User: The target is a DUF6984 domain-containing protein from unclassified Bacteroidota.

Target sequence: MRKLYQKEKLLINCILEGKSHEYDIENLYVSEMNDGGMGSLYFIMEDKDEHYRKMGRMIVEKQFLDTDNVPILVSLNVDEDGYLFELDIWRADFGIILEYPTC

Starting antibody Fv, numbered sequentially along each chain: VH: EVKLVESGGGLGQPGGSLRLSCATSGFTLGYFKMNWARQPPGKALEWLGFIDDEDNGDTTEYSASVKGRFTISRDNSQGILYLQMNTLRAEDSATYYCARNLGHSMDYWGQGTSVTVSS VL: DVLMTQTPLSLPVSLGDQASISCRFSQSLLKEGVLVLQEWYLQKSGQSPKLLIYKATERESGVPDRFSGSGSGTDFTLKISRVEAEDLGVYYCFQKTEDYRTFGGGTKLEIK

This is the structural model for those sequences.
């Protein structure tokens, strides 16, 4: 469990665009997913049992291209109560991200 | 509990029209992309189109097989998704399903409603 | 005209066998910057389809770990390590891009 890195904050705020004011991410805690080095994150809520949190919906999605032109899909998901749940970063060939997505 | 229930199926005439409904409950319809798919008797599934979520303007996309003939719409306040089927053909005879997207995938499907277009 | 071939059309097995189902596309669009998403669905007799795998490898909640998806580009595989009676039915691969979405022709998993 750790706080967001600066590059992660920049990505999240970028993909949120006009919704960024709805989510205060500065002090959120995350854990890294075992996704083969793509950098997906799970958002931790101190007051919730992790076993009871489920994905409620995807609120934003943005496609990027890695340096070798392979698509990277970045999605931000909230739980059923509307709280940040997951940042999903997926390179479409399952390879290691060559360059972290930036706007 | 997420539920999807299709209705409005039945007999249609070639060149005629039918409107199918998909009643939704257990989620806020406008937050989700919604799909229509069909399956002719004894044949493979066929995707027909979707309507995007409210934040993306309820924009629609269609498969080539139905583009220009079928229209997807919804009433987000009532939680009802529609498929307007115009210029019916015998090839449109199938079971029709609505399906919700959770993110990228169709996670909940209705039970289907049957459409038969007489030749 | 992107063709998708799902094989086999019929897959007779004994309970406890491994099973492998293939979905092949006529061309890969990944290096052209085209996002391609691939999924697997199971339709049991008299039921609507159920999602098993999305993004080629991710199991949907509640799907047993005996199901695994693999592949990228043009060749995608669904494997079942030990077939159980509840796994019988028709499996469909599904591919989507920004411009189109299509199901494979189906694979009927059935008892020998």
């Amino acid at each position: 469990m750790r706080k967001l890195y600066q590059k992660e904050k920049l990505l999240i705020n970028c993909i949120l665009e006009g919704k960024s004011h709805e989510y205060d991410i500065e002090n959120l805690y995350v854990s890294e997913m075992n996704d083969g080095g793509m950098g997906s994150l799970y958002f931790i809520m101190e007051d919730k049992d992790e076993h009871y949190r489920k994905m409620g919906r995807m609120i934003v999605e943005k496609q990027f291209l890695d340096t070798d032109n392979v698509p990277i899909l970045v999605s931000l998901n909230v739980d059923e109560d509307g709280y940040l749940f997951e940042l999903d970063i997926w390179r479409a060939d399952f390879g290691i991200i060559l360059e972290y997505p930036t706007c | 509990e997420v539920k999807l229930v299709e209705s409005g199926g039945g007999l249609g005439q070639p060149g005629g029209s039918l409107r199918l409904s998909c009643a939704t409950s257990g989620f806020t319809l406008g937050y989700f992309k919604m799909n229509w798919a069909r399956q002719p008797p004894g044949k493979a599934l066929e995707w027909l189109g979707f309507i995007d979520d409210e934040d993306n303007g309820d924009t629609t996309e269609y498969s080539a097989s139905v583009k220009g003939r079928f229209t997807i719409s919804r009433d987000n306040s009532q939680g009802i998704l529609y498929l307007q089927m115009n210029t019916l053909r015998a090839e449109d005879s199938a079971t029709y399903y609505c399906a919700r997207n959770l993110g990228h995938s169709m996670d909940y499907w209705g039970q289907g409603t049957s459409v038969t277009v007489s030749s | 005209d992107v063709l998708m071939t799902q094989t086999p059309l019929s897959l007779p097995v004994s309970l406890g066998d491994q099973a492998s189902i293939s979905c092949r596309f006529s061309q890969s669009l990944l290096k052209e910057g085209v996002l391609v998403l691939q999924e697997w669905y199971l339709q049991k007799s008299g039921q609507s389809p159920k999602l098993l795998i999305y993004k080629a490898t991710e199991r949907e909640s509640g799907v047993p770990d005996r199901f695994s998806g693999s592949g990228s580009g043009t060749d995608f595989t669904l494997k079942i390590s030990r077939v159980e009676a509840e796994d019988l039915g028709v499996y469909y691969c599904f591919q989507k891009t920004e411009d189109y979405r299509t199901f494979g022709g189906g694979t009927k998993l059935e008892i020998k």

Expert: All structures and binding effects discussed here are computed, not measured.

User: With H: and L: marking the binder's heavy and light chains, and target residues unprefixed, what does H:p.Leu102Phe + L:p.Lys31Val + L:p.Lys55Ser do?

Expert: It is predicted to weaken binding greatly, and no reliable pose emerges. In the starting design, H:Leu102 rests on Met55, while L:Lys31 and L:Lys55 form salt bridges with Asp68 and Asp88. Removing both positive partners of these aspartates is a plausible cause.

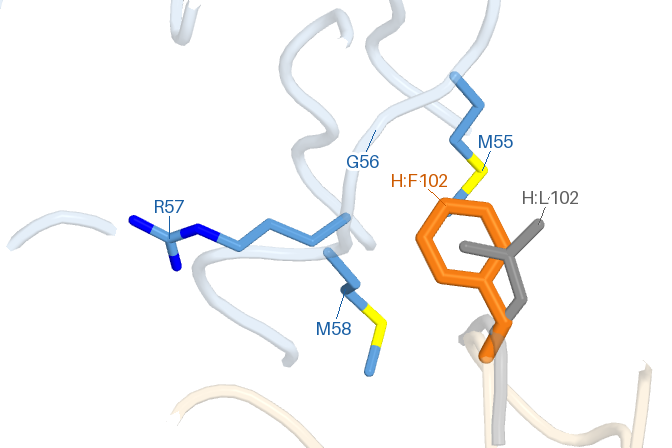
H:p.Leu102Phe is overlaid on the earlier pose near Met55 and Arg57, with the old side chain gray, the new one orange and target residues blue. Only one of the repeated predictions is pictured each time, with dashes for its possible hydrogen bonds; a bond that most other predictions lack is treated as absent in the text.

User: What about H:p.Leu102Pro + H:p.Gly103Pro + L:p.Gly33Arg + L:p.Leu37Met?

Expert: This variant comes out far behind the start in the prediction, and its placement is uncertain. Consecutive prolines could distort the heavy-chain loop beside Met55 and Met58. The mutations also replace L:Gly33, whose backbone hydrogen-bonds to Gln63 and Asn69, and L:Leu37, which lies against Trp90.

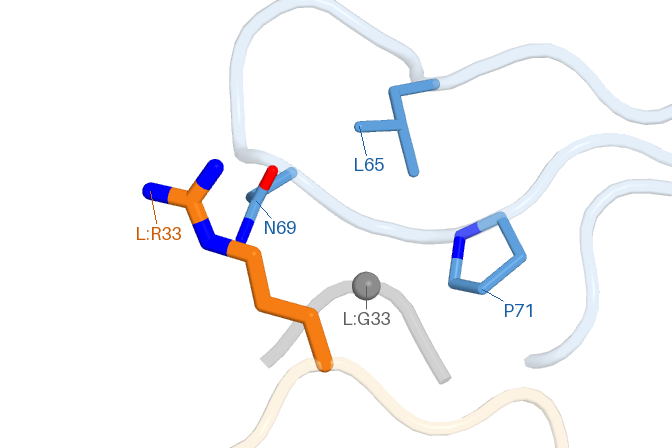
L:p.Gly33Arg is overlaid on the earlier pose beside Leu65, Asn69 and Pro71.

User: How does H:p.Tyr31Asp + H:p.His104Tyr + L:p.Leu35Trp fare?

Expert: Predicted binding is sharply reduced. Originally, H:Tyr31 lies against Arg57, H:His104 hydrogen-bonds to Glu61, and L:Leu35 nestles among Gln63, Pro71, Leu73 and Trp90. Larger rings may not fit the latter two sites, but there is no dependable pose to confirm that.

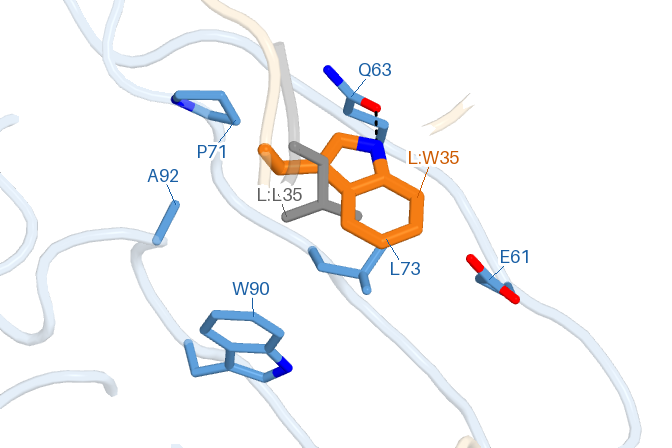
L:p.Leu35Trp is shown with Gln63, Pro71, Leu73 and Trp90.

User: And H:p.Asp55Pro + L:p.Leu30Val + L:p.Gly33Trp + L:p.Leu37Phe?

Expert: The combination is computed to be highly unfavorable, with no settled binding geometry. Proline removes the charge that pairs H:Asp55 with Lys19, while aromatic rings at L:33 and L:37 could crowd Asn69 and Trp90. The original L:Leu30 only grazes the target.

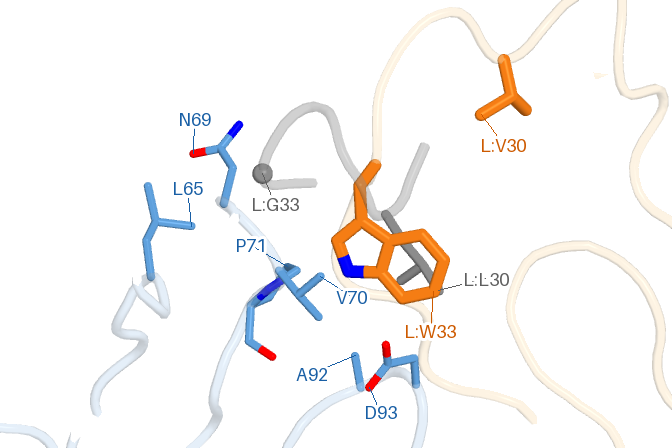
L:p.Gly33Trp + L:p.Leu30Val is overlaid on the earlier pose near Asn69, Pro71 and Ala92.

User: What happens with H:p.Tyr31His + H:p.Phe32His + L:p.Leu30Ile?

Expert: Predicted binding is essentially unchanged, so the start remains the running best. H:His31 keeps a ring against Arg57, whereas H:His32 only brushes it, and L:Ile30 stays peripheral. L:Lys31 loses its packing with Val70 but also its proximity to the like-charged Arg91, so small effects may cancel.

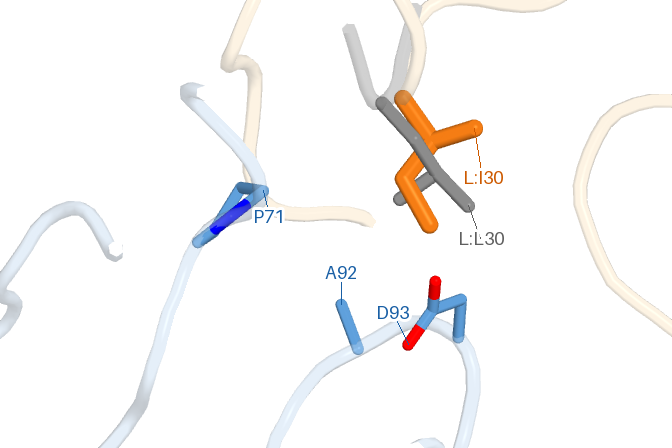
L:p.Leu30Ile is shown beside Pro71, Ala92 and Asp93.

User: What about H:p.Phe32Ala + H:p.Asp55Lys + L:p.Glu32Lys + L:p.Leu35Ile?

Expert: In the prediction it comes out far behind, without a trustworthy pose. Alanine removes a ring from Arg57, and H:Lys55 puts a like charge where Lys19 had a salt-bridge partner. Either could hurt, though neither can be separated from the light-chain mutations near Asn69 and Pro71.

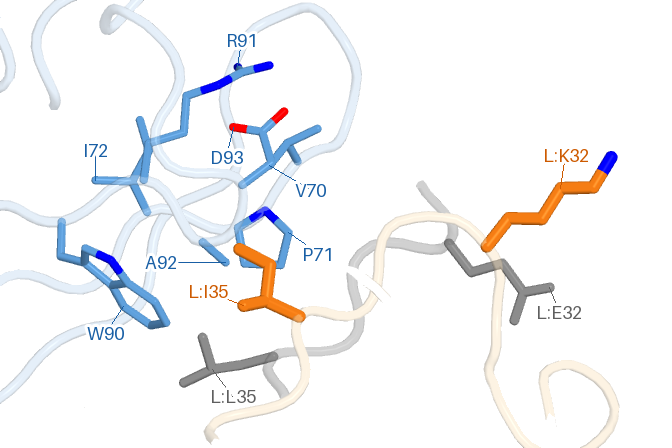
L:p.Leu35Ile + L:p.Glu32Lys is overlaid on the earlier pose near Val70, Pro71 and Trp90.

User: How does L:p.Leu30Ser + L:p.Lys31Phe + L:p.Val36Ala compare?

Expert: It is predicted to weaken binding. None of the new residues keeps a stable hold on the target. L:Leu30 and L:Val36 have only glancing contacts to lose, so the likelier cost is at L:Lys31, which gives up its Asp68 salt bridge, backbone hydrogen bond to Asn69 and packing with Val70.

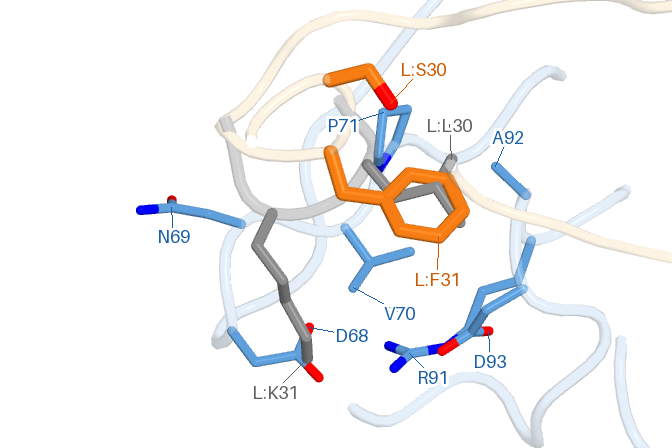
L:p.Lys31Phe + L:p.Leu30Ser is shown with Asp68, Asn69, Val70 and Arg91.

User: And H:p.Tyr31Arg + H:p.Asp55Ala + L:p.Leu35Met?

Expert: Predicted binding is greatly reduced. H:Arg31 still lies against Arg57 but brings two positive charges together, and H:Ala55 loses the Lys19 salt bridge. Because L:Met35 keeps the same neighbors as leucine, electrostatics seems the better explanation.

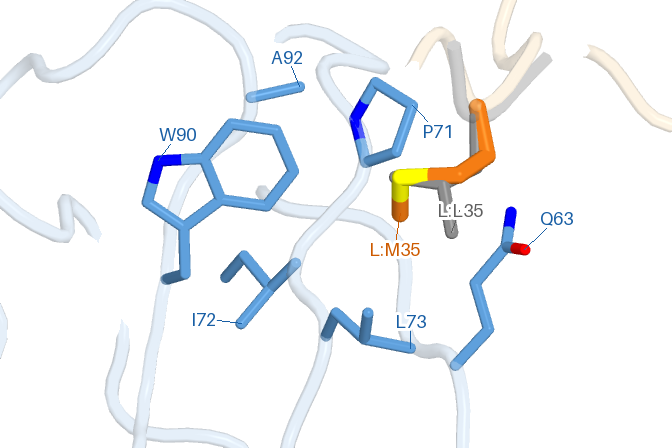
L:p.Leu35Met is shown among Gln63, Pro71, Leu73 and Trp90.

User: What does H:p.Asn101Gln + H:p.Gly103Ser + H:p.Ser105Arg + L:p.Lys55Arg do?

Expert: It comes out ahead in the prediction and becomes the running best. L:Arg55 retains the Asp88 salt bridge and Trp90 packing, and its flat guanidinium group may suit that acid and ring better than lysine's amine does. H:Arg105 newly brushes Met55, H:Ser103 still grazes Met55 and Met58, and H:101 makes no lasting contact either way. L:Lys31 loses its Val70 packing and its closeness to Arg91. No single mutation can take the credit.

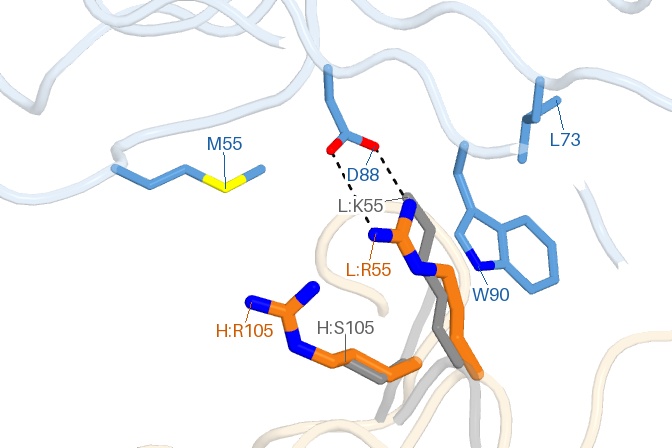
L:p.Lys55Arg + H:p.Ser105Arg is shown with Met55, Asp88 and Trp90.

User: From there, what about H:p.Tyr31Trp + L:p.Val36Leu + L:p.Thr57Ile?

Expert: Predicted binding is improved, and all three mutations join the running best. Their partners stay the same: H:Trp31 lies on Arg57, L:Ile57 meets Phe94, and L:Leu36 skims Trp90. A broader ring against arginine and a more hydrophobic neighbor for phenylalanine may help, even though L:Leu35 stops packing against Gln63.

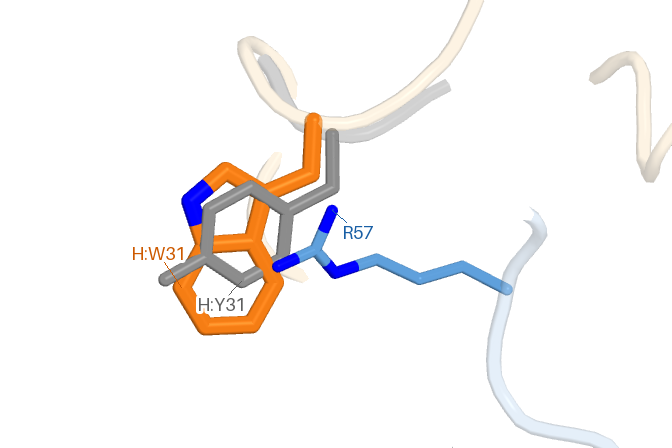
H:p.Tyr31Trp is shown beside Arg57.

User: How does H:p.Phe32Trp + L:p.Leu35Asp + L:p.Arg55Lys + L:p.Ala56Leu fare?

Expert: This set is computed to be strongly unfavorable and cannot be placed reliably. Aspartate puts a charge where L:Leu35 meets the largely nonpolar Pro71, Leu73 and Trp90, which is probably costly. Added bulk near Arg57 and Phe94, or the return to lysine opposite Asp88, may contribute.

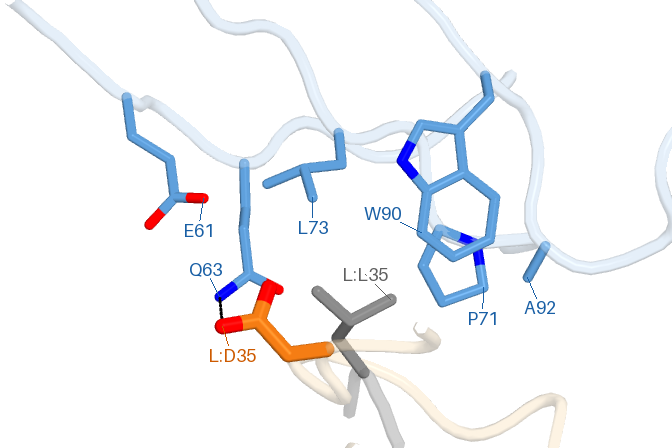
L:p.Leu35Asp is shown with Glu61, Pro71, Leu73 and Trp90.

User: And L:p.Leu36Val + L:p.Arg55Gly?

Expert: The pair is predicted to weaken binding severely, leaving no credible pose. Glycine has no side chain to pair with Asp88 or cover Trp90. Since earlier running bests accommodate L:Val36, losing the arginine is the likelier cause.

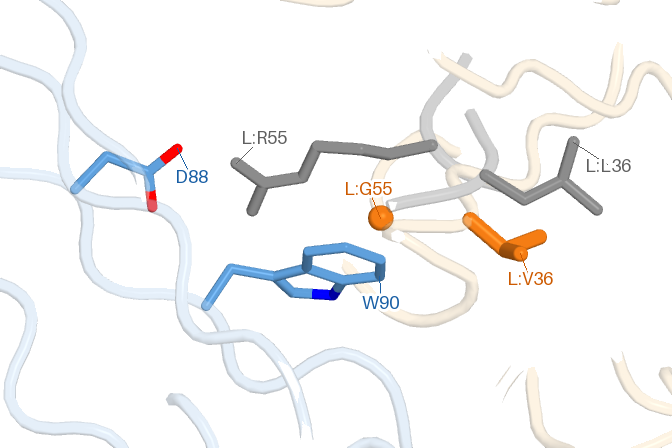
L:p.Arg55Gly + L:p.Leu36Val is shown with Asp88 and Trp90.

User: What happens with H:p.Phe32Leu + L:p.Gly33Ser + L:p.Ile57Val?

Expert: It comes out far behind the running best in the prediction. H:Leu32 and L:Val57 still meet Arg57 and Phe94, and L:Ser33 makes a backbone hydrogen bond to Gln63, which glycine only grazes in the running best. H:Trp31 even gains packing with Gly56 and Glu80, and H:Asp53 a salt bridge with Arg57. These contacts do not explain the loss.

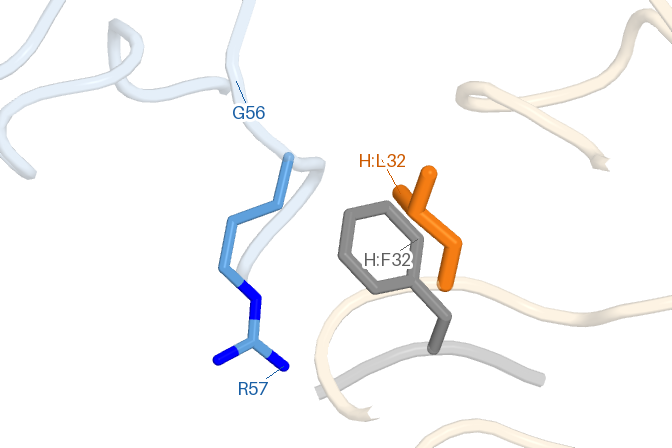
H:p.Phe32Leu is shown beside Gly56 and Arg57.

User: What about H:p.Phe32Leu + H:p.Leu102Phe?

Expert: Predicted binding is much reduced. H:Phe102 extends its contact from Met55 to Gly56 and Arg57, but H:Leu32 loses hold of Arg57. Both variants carrying H:Leu32 do poorly, suggesting that phenylalanine fits better there, although neither isolates the mutation.

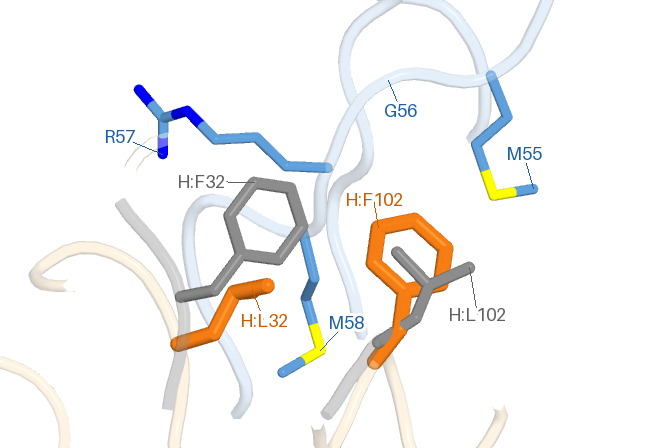
H:p.Leu102Phe + H:p.Phe32Leu is shown with Met55, Gly56, Arg57 and Met58.

User: How does H:p.Ser103Ala + L:p.Leu35Ile compare?

Expert: It is predicted to strengthen binding and becomes the running best. H:Ala103 packs against Met58, which serine only brushes, consistent with a methyl group suiting methionine better than a hydroxyl does. L:Ile35 keeps Pro71, Leu73 and Trp90 and regains Gln63. Either mutation could drive the gain, and the earlier poor variant containing L:Ile35 may reflect its companion mutations or its different background.

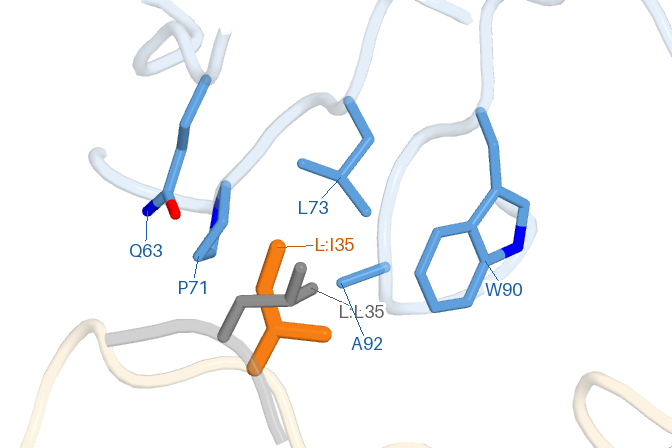
L:p.Leu35Ile is shown among Gln63, Pro71, Leu73 and Trp90.

User: Which design is best overall?

Expert: That variant, which comes out far ahead of the start in the prediction and has a confidently modelled interface. It carries H:p.Tyr31Trp + H:p.Asn101Gln + H:p.Gly103Ala + H:p.Ser105Arg + L:p.Leu35Ile + L:p.Val36Leu + L:p.Lys55Arg + L:p.Thr57Ile.

Its sequence: VH: EVKLVESGGGLGQPGGSLRLSCATSGFTLGWFKMNWARQPPGKALEWLGFIDDEDNGDTTEYSASVKGRFTISRDNSQGILYLQMNTLRAEDSATYYCARQLAHRMDYWGQGTSVTVSS VL: DVLMTQTPLSLPVSLGDQASISCRFSQSLLKEGVILLQEWYLQKSGQSPKLLIYRAIERESGVPDRFSGSGSGTDFTLKISRVEAEDLGVYYCFQKTEDYRTFGGGTKLEIK

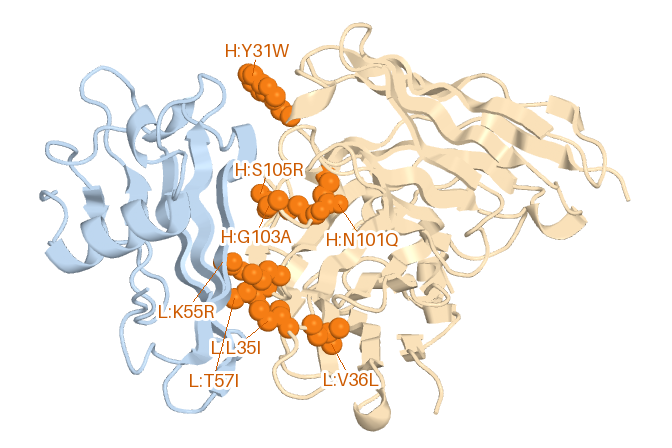
The final complex is shown with the target pale blue, the binder pale orange and side chains that differ from the start as orange spheres.

User: What does this target want from a binder?

Expert: The predictions favor aliphatic side chains over its nonpolar surface: L:Ile35 among Pro71, Leu73 and Trp90, L:Leu37 on Trp90, L:Ala56 and L:Ile57 on Phe94, H:Leu102 on Met55 and the small H:Ala103 on Met58. Against Arg57 they favor the aromatic rings of H:Trp31 and H:Phe32. They also favor partners for the other charged residues: positive L:Arg55 for Asp88, negative H:Asp55 for Lys19 and hydrogen-bonding H:His104 for Glu61.

Because the mutations come in groups, preferences at single positions are inferences. With that limit, the predictions argue against removing salt-bridge partners, placing positive charge against Arg57 or Lys19, and putting an acid or a bulky ring at L:35. They also disfavor variants that replace L:Gly33, put leucine at H:32 or introduce prolines at H:102 and H:103.